# A nanobody against a helical face of a bacterial RNA helicase

A glutamate stood out on this bacterial RNA helicase: it projected from a helix into the nanobody's CDR2, whose backbone cradled it with hydrogen bonds. The structures and binding outcomes here were all computed rather than measured.

Target sequence: MKPNDVAAWMLALIEREGCLYQDDVVDYLVKQDAEELLRENADGNLVVGTQVLTAFRKLTESDVVWVKPDRYWRFRVAEDEPGREARG

Starting nanobody: QVQLVESGGGMVQPGGSLRLSCAASGFTISDYLMSWVRRAPGKGPEWVSYISAILGRTLYADSVKGRFTISRDNAKNTLYLQMNSLKPEDTALYYCARLNLEIIRPHYWGQGTQVTVSS

In silico complex, binder last:
């Protein structure tokens, strides 16, 4: 399982469901025994690793935003601030 | 009933080109993540390319990037793989696939079409 495979899957889930929670990606990668694609953040929690996020950001460009307070991705809407992050 | 039928394979010299087709029935290809997967002799499956449903974004394995192009014709409900600058290591059975989003693996694929690159 390579970073590009996970990035393609993440985008497909957003396209089907409208949003994608990071915890669901983490849970999936743990179940697939692909923990090399995860990392620990400063709080000691498992999050999606840098290689996957880099591939995902290249794939989605400005069309997908990270909603930081709720820790999920969704498609950008006109009300969003510029950049890859949204507040809610 | 979901069906995927691959065609367009054959024997070609190194440096040659082929265009693979995948006729889909029982579903609309633009609603799903679609992929080309290949199995070389003695090897497991390799994900060659993806095309996303809504954004139509494409991804390629490093081994084929710049040489292969995935596309689709929604009016014909057909997925394509244009393969240029073919190498002997591209010799494989090529399948088109509709992904199962729960586990990143093909939910459906056809019988495949053979591509053989040799002198």
């Amino acid at each position: 399982m390579k970073p590009n495979d996970v990035a393609a899957w993440m985008l497909a889930l957003i396209e089907r469901e409208g949003c994608l929670y990071q915890d669901d990606v983490v849970d999936y990668l743990v179940k697939q025994d692909a923990e090399e694609l995860l990392r620990e953040n400063a709080d000691g929690n498992l999050v999606v690793g840098t290689q996957v996020l880099t591939a995902f950001r290249k794939l989605t460009e400005s069309d997908v935003v990270w909603v930081k307070p709720d820790r999920y991705w969704r498609f950008r809407v006109a009300e969003d601030e510029p950049g890859r992050e949204a507040r809610g | 009933q979901v069906q995927l039928v691959e065609s367009g394979g054959g024997m070609v010299q190194p440096g040659g080109s082929l265009r693979l087709s995948c006729a889909a029935s029982g579903f609309t290809i633009s609603d799903y993540l679609m992929s080309w997967v290949r199995r070389a002799p003695g090897k497991g499956p390799e994900w060659v390319s993806y095309i996303s449903a809504i954004l139509g974004r494409t991804l390629y394995a490093d081994s084929v990037k710049g040489r292969f192009t995935i596309s689709r014709d929604n009016a014909k409900n057909t997925l394509y793989l244009q393969m240029n600058s073919l190498k002997p290591e591209d010799t494989a059975l090529y399948y088109c696939a509709r992904l199962n989003l729960e586990i990143i693996r093909p939910h459906y694929w056809g019988q495949g079409t053979q591509v053989t690159v040799s002198s």

Numbering is sequential along each chain and follows no antibody scheme. The glutamate was target E15, on a helix that also presented A8, W9, L11, A12 and R16. CDR2 reached across to target E61 and D63, while CDR3 lay against target W9 and Y28. Each variant was built on the running best, initially the starting nanobody.

## The CDR2 tip

I54T changed a binder isoleucine that rested against target E15 and hydrogen-bonded to it through the backbone. Taken on its own, the substitution appeared to disfavor predicted binding. Threonine kept both interactions, so the contacts did not explain the loss, though its smaller nonpolar surface may have mattered.

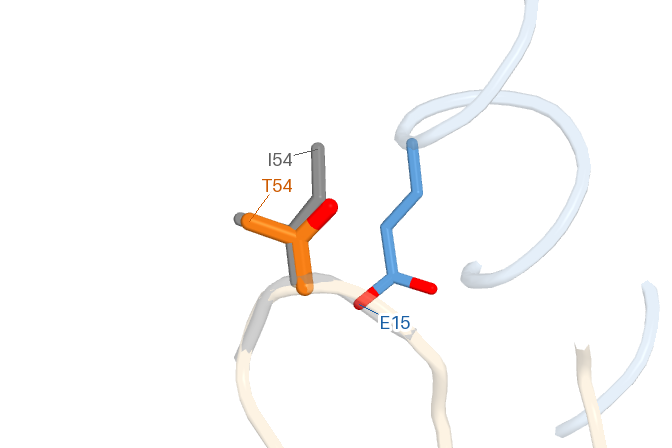
I54T beside target E15, with the old side chain gray, the new one orange and the target blue. The close-ups each come from a single predicted structure, whose polar contacts are dashed; the text goes by what most predictions agree on, which may be fewer bonds.

I54N put an amide at the same position over target E15. Against the target, this form was predicted to perform worse than the running best. It could not be placed reliably, but the two results suggested a preference for a hydrophobic side chain here. Isoleucine stayed.

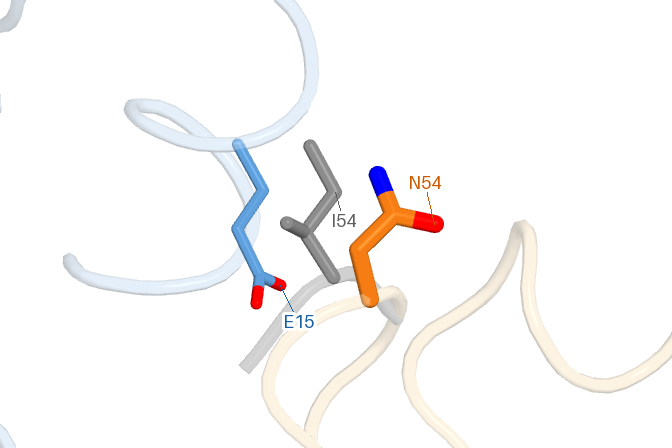
I54N beside target E15.

## The CDR2 flank and the base of CDR3

R57K+P106Q altered a CDR3 proline with no persistent target contact and a CDR2 arginine that touched target L11, L59 and E61, hydrogen-bonded to the L59 backbone and formed salt bridges with E61 and D63. The prediction was a probable improvement, and the pair became the running best.

Lysine kept the salt bridges and the packing on target L11 and L59, but gave up the hydrogen bond and the packing on E61. Binder L55 also left target L11, and Q106 made no lasting contact. Nothing in these contacts accounted for the gain, and neither substitution could be credited alone.

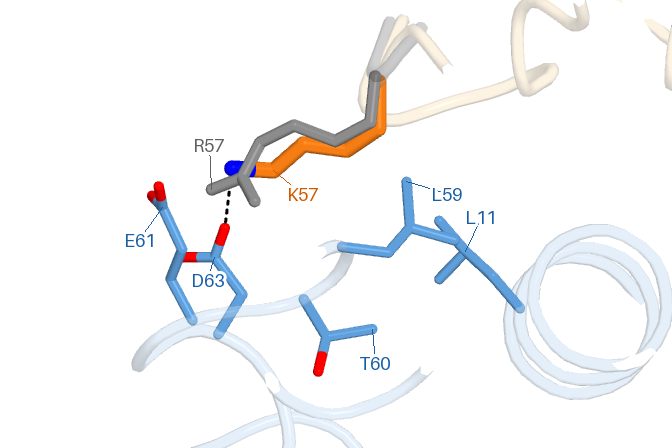
R57K among target L11, L59, T60, E61 and D63.

L99F+Q106E changed two CDR3 residues that had no stable hold on the target. With both made, predicted binding went down. Neither new side chain engaged, although binder I104 packed against target Y28, as it had at the start. Any cost was presumably indirect, through loop shape or added negative charge.

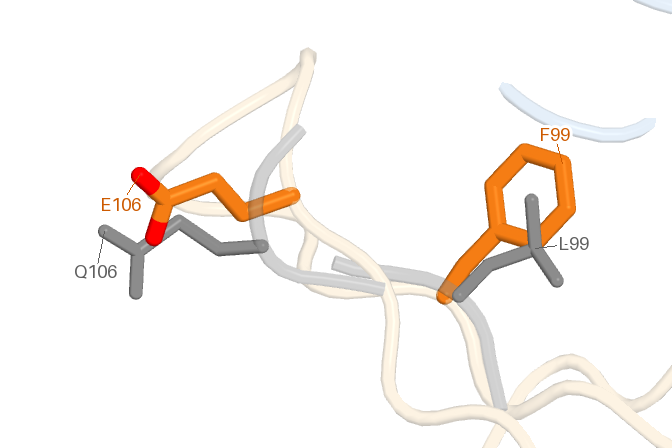
L99F+Q106E, with no target residue near enough to draw.

L99F+R105L paired the same phenylalanine with replacement of a CDR3 arginine, also without a steady partner. Together they appeared to disfavor modelled binding. Binder F99 now reached target W9, while L105 stayed unengaged. Phenylalanine was common to both setbacks, which cast suspicion on it, but it was never tried alone.

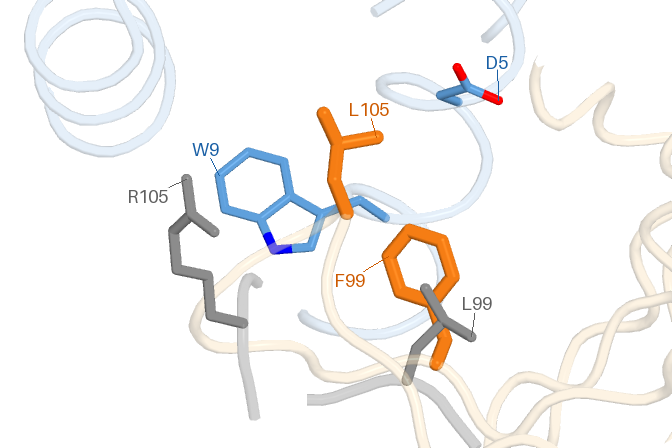
L99F+R105L near target D5 and W9.

## CDR2 and CDR1 across the helix

K57I+T58W replaced the binder lysine bridging target E61 and D63, and a threonine that only grazed target L59. This form was predicted to perform far worse than the running best, and no dependable pose emerged. Isoleucine cannot form salt bridges, a plausible cost, though the bulky tryptophan may also have contributed.

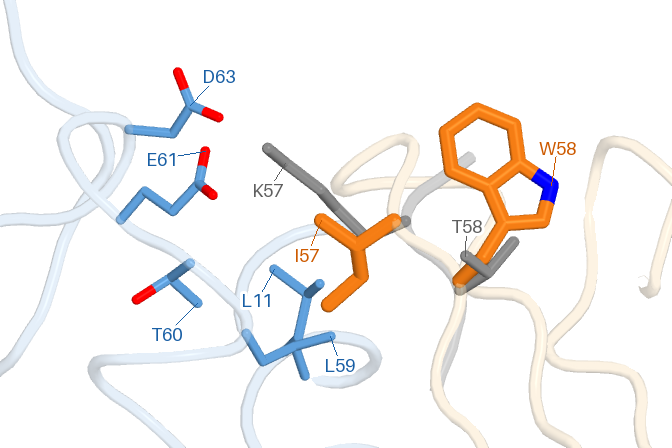
K57I+T58W laid onto the earlier design's pose, with target L11, L59, T60, E61 and D63.

I54N+G56D changed the CDR2 isoleucine lying on target E15 and a glycine that just brushed it. The computed result was a probable large impairment, with the binding geometry unresolved. Asparagine had already been unfavorable alone; aspartate may have added repulsion from the glutamate or strained a turn suited to glycine.

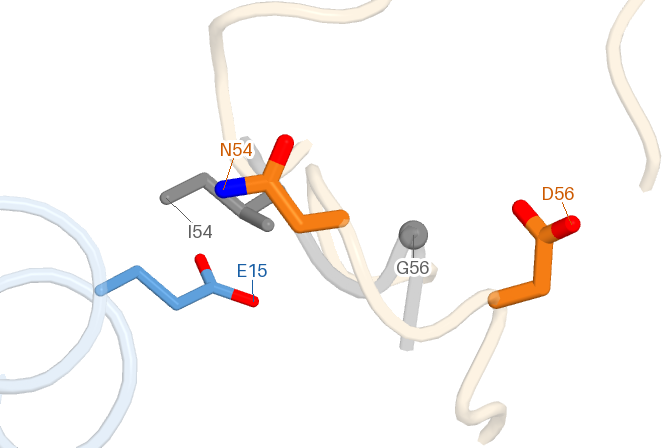
I54N+G56D beside target E15.

L33I+I54K altered the CDR1 leucine covering target A8 and A12, along with the isoleucine on target E15. Predicted binding fell steeply, and the complex could not be modelled with confidence. Offering the glutamate a positive charge was evidently not enough, although the damage could have come from either substitution.

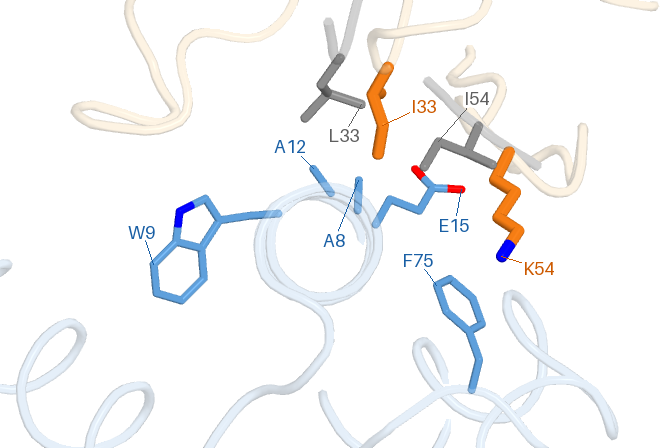
L33I+I54K with target A8, W9, A12, E15 and F75.

A53F enlarged a CDR2 alanine whose only contact was a backbone hydrogen bond to target E15. Taken on its own, it appeared to favor predicted binding, and it was carried forward. The hydrogen bond survived, and the ring lay across target A12, E15 and R16. It probably helped by covering the alanine and the aliphatic stems of the charged residues.

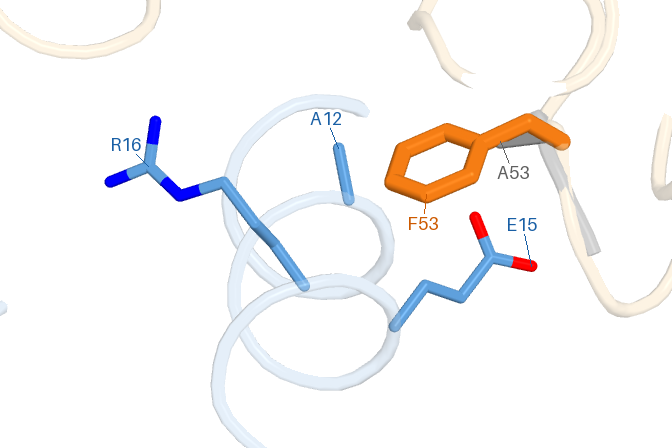
A53F against target A12, E15 and R16.

F53N exchanged that ring over target A12, E15 and R16 for a small amide. The asparagine form performed far worse than the running best in the prediction. It held on to E15 but lost A12 and R16, and a new contact between binder W47 and target D5 did not compensate. This supported the idea that broad nonpolar coverage mattered here.

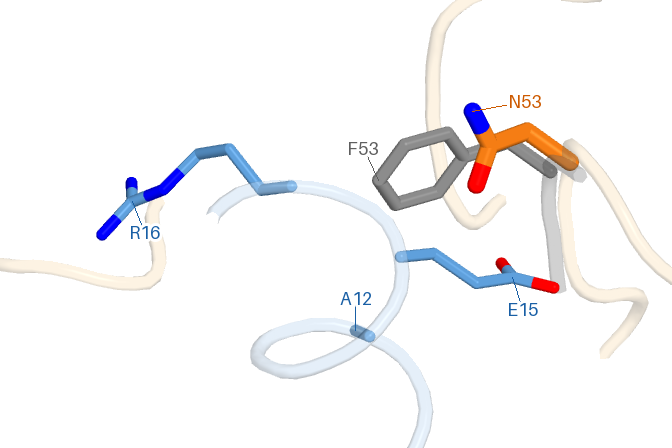
F53N against target A12, E15 and R16.

Y50N+L59H changed two CDR2 residues near the start of the helix. Binder Y50 hydrogen-bonded to target D5 and leaned on D5 and A8, while binder L59 touched target N4, A8 and L59. The prediction was a probable severe impairment. No trustworthy pose was found; two more polar side chains may have left target A8 poorly covered.

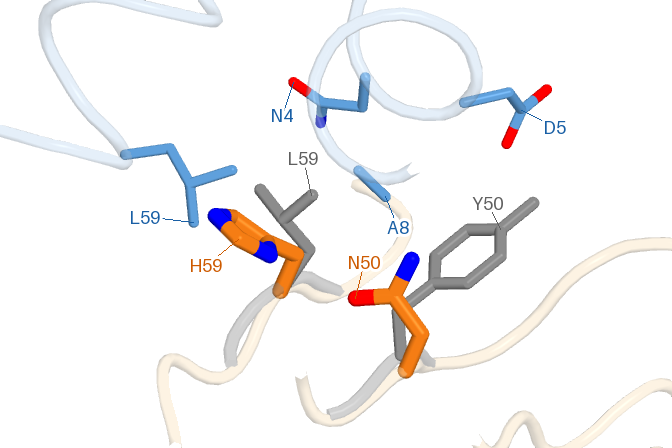
Y50N+L59H laid onto the earlier design's pose, with target N4, D5, A8 and L59.

## CDR3 and the target's N-terminal end

R105L+H107G replaced two CDR3 residues, neither in sustained contact with the target. With both made, predicted binding went up, and this became the running best. Binder L105 settled against target D5, and its neighbor I104 gained packing on target M1, V6 and W9.

Glycine may have let the loop lie closer, since the same leucine had found no partner when combined with L99F. Neither substitution was isolated, however, so the gain belonged to the pair.

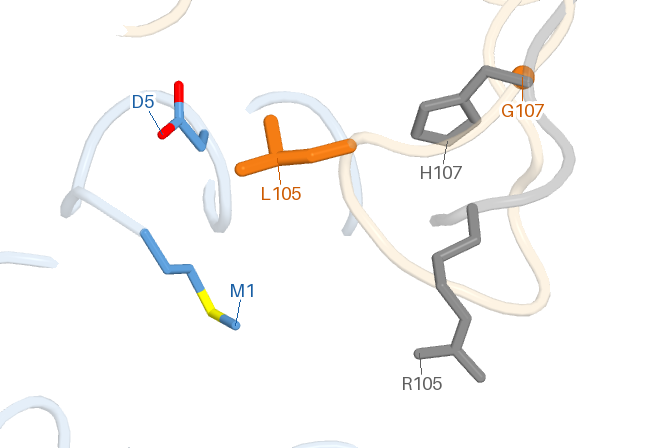
R105L+H107G near target M1 and D5, with the old binder laid onto the new pose.

L105I swapped the binder leucine on target D5 for its isomer. By itself, it appeared to disfavor modelled binding strongly. Isoleucine made no stable contact, and binder I104 lost its packing on target M1, V6 and Y28. Branching next to the backbone probably displaced this stretch of loop, making a conservative substitution costly.

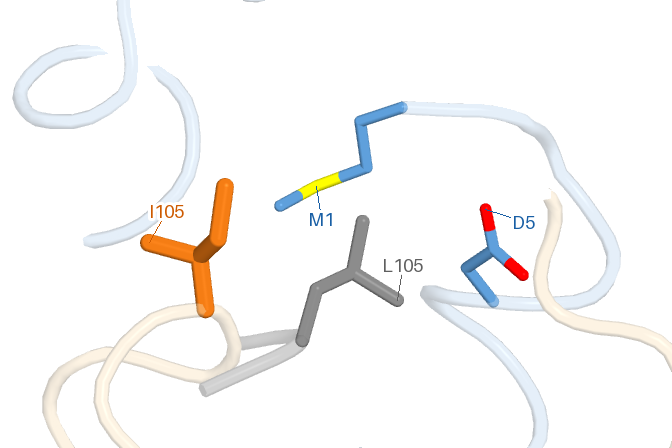
L105I near target M1 and D5.

## CDR2 along the helix

F53H+L59P altered the binder ring over target A12, E15 and R16 and the leucine against target N4, A8 and L59. This form was computed to perform far worse than the running best, and its placement was uncertain. Histidine is more polar than phenylalanine and proline can disrupt a strand, so either could have been responsible.

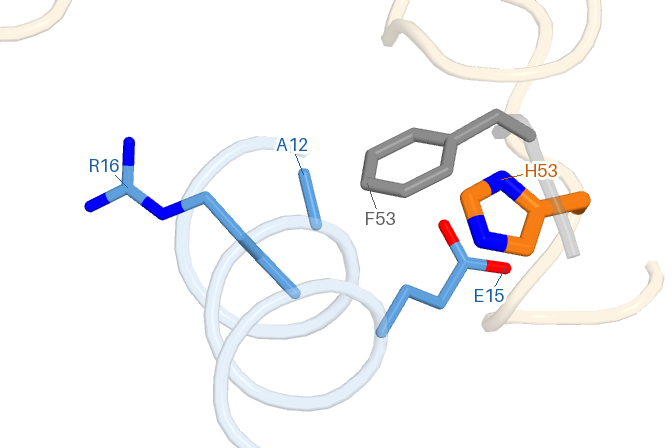
F53H with target A12, E15 and R16, the variant laid onto the earlier design's pose.

S52V+F53L changed the same ring and the adjacent serine, which touched target L11 and hydrogen-bonded to E15. The prediction was a probable impairment. Valine contacted target A8, L11 and A12, and leucine reached A12 and E15 but not R16. Neither hydrogen-bonded to E15, a likely cost. Packing on that glutamate also passed from binder I54 to L55, which left target D63.

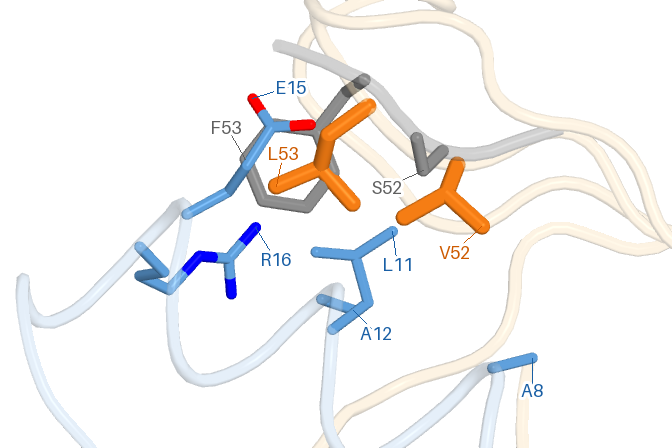
S52V+F53L with target A8, L11, A12, E15 and R16.

## The CDR3 rim and the helix center

I103L changed a CDR3 residue that merely skimmed target Y28. With this substitution, predicted binding went down. Leucine made only glancing contact with target Y28 and Q32, too little change to explain the result.

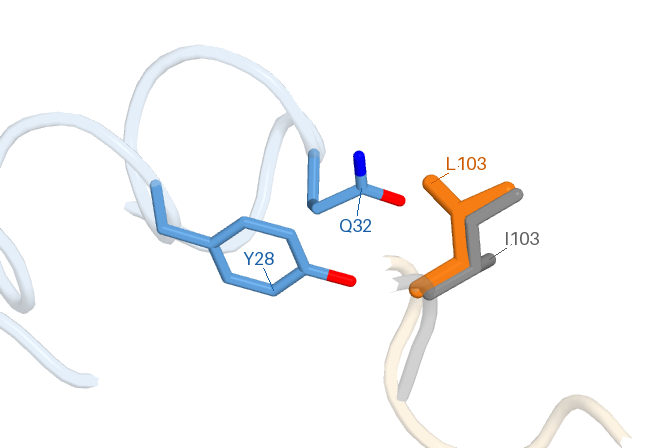
I103L near target Y28 and Q32.

L33F+L55H replaced the CDR1 leucine on target A8 and A12 and the CDR2 leucine on target D63 and F75, whose backbone bonded to E15. Together they appeared to disfavor predicted binding heavily.

Phenylalanine added target L11, and histidine added a hydrogen bond to E15 while ceding its packing on D63 to binder K57. Elsewhere, binder Y50 and L101 lost packing on target D5 and W9 respectively, and binder E102 lost its salt bridge to target R16. The larger rings may have levered the rest of the interface out of position.

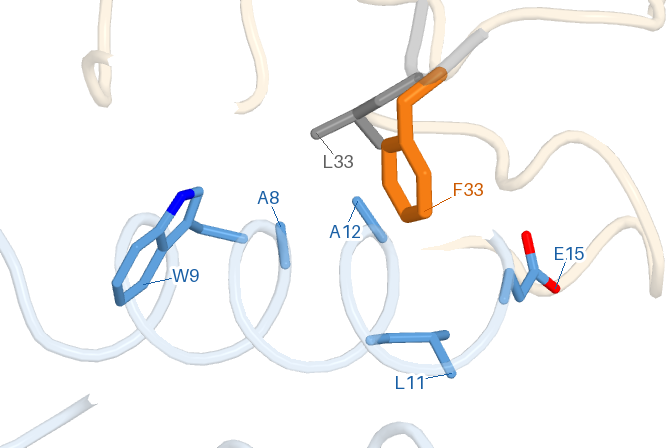
L33F with target A8, W9, L11, A12 and E15.

Y50L+F53R removed two CDR2 aromatics, the tyrosine on target D5 and A8 and the phenylalanine on target A12, E15 and R16. This form was predicted to perform far worse than the running best and gave no convincing pose. Leucine lacks the hydroxyl to bond with D5, and arginine may have been repelled by R16.

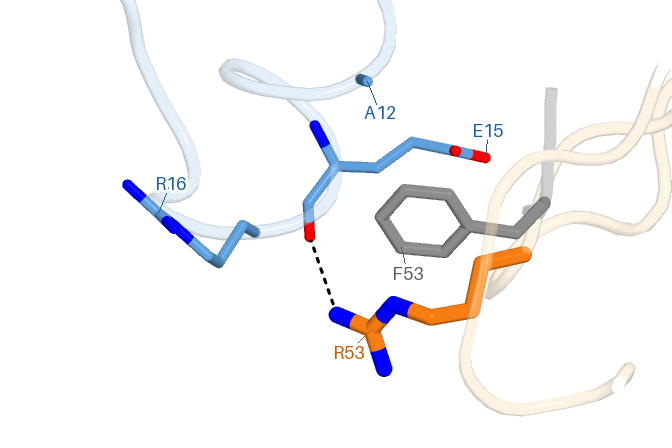
F53R against target A12, E15 and R16.

## The whole interface

The best design overall carried A53F+R57K+R105L+P106Q+H107G. It was predicted to bind far better than the start, with a confidently modelled interface.

Final nanobody: QVQLVESGGGMVQPGGSLRLSCAASGFTISDYLMSWVRRAPGKGPEWVSYISFILGKTLYADSVKGRFTISRDNAKNTLYLQMNSLKPEDTALYYCARLNLEIILQGYWGQGTQVTVSS

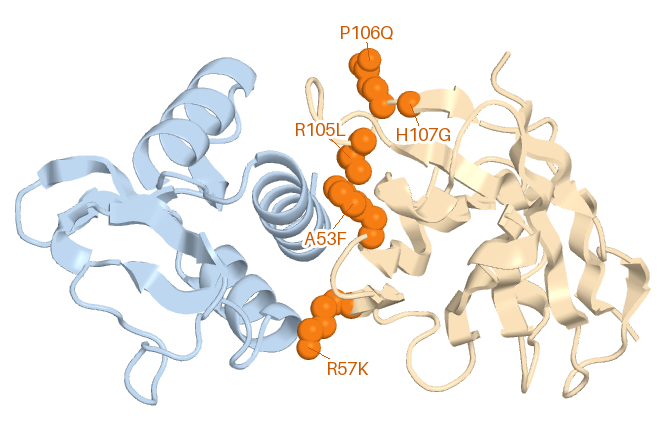
The final complex, with the target pale blue, the binder pale orange and side chains that differ from the start as orange spheres.

The predictions favored a CDR2 that held target E15 through S52 and the backbone of residues 53 to 55, surrounded by nonpolar side chains. Phenylalanine at binder position 53 and isoleucine at 54 had the most direct support. Paired substitutions suggested keeping a positive charge at 57 for target E61 and D63, tyrosine at 50 for target D5, and leucines at 33 and 59 around target A8.

In CDR3, the favored design placed L101 and I104 against target W9, E102 opposite target R16, and leucine at 105 on target D5, accompanied by glycine at 107.

The predictions argued against small polar residues at binder positions 53 and 54, isoleucine at 105 and leucine at 103. Less directly, they also disfavored phenylalanine at 33 or 99, where extra local contacts came with weaker predicted binding overall.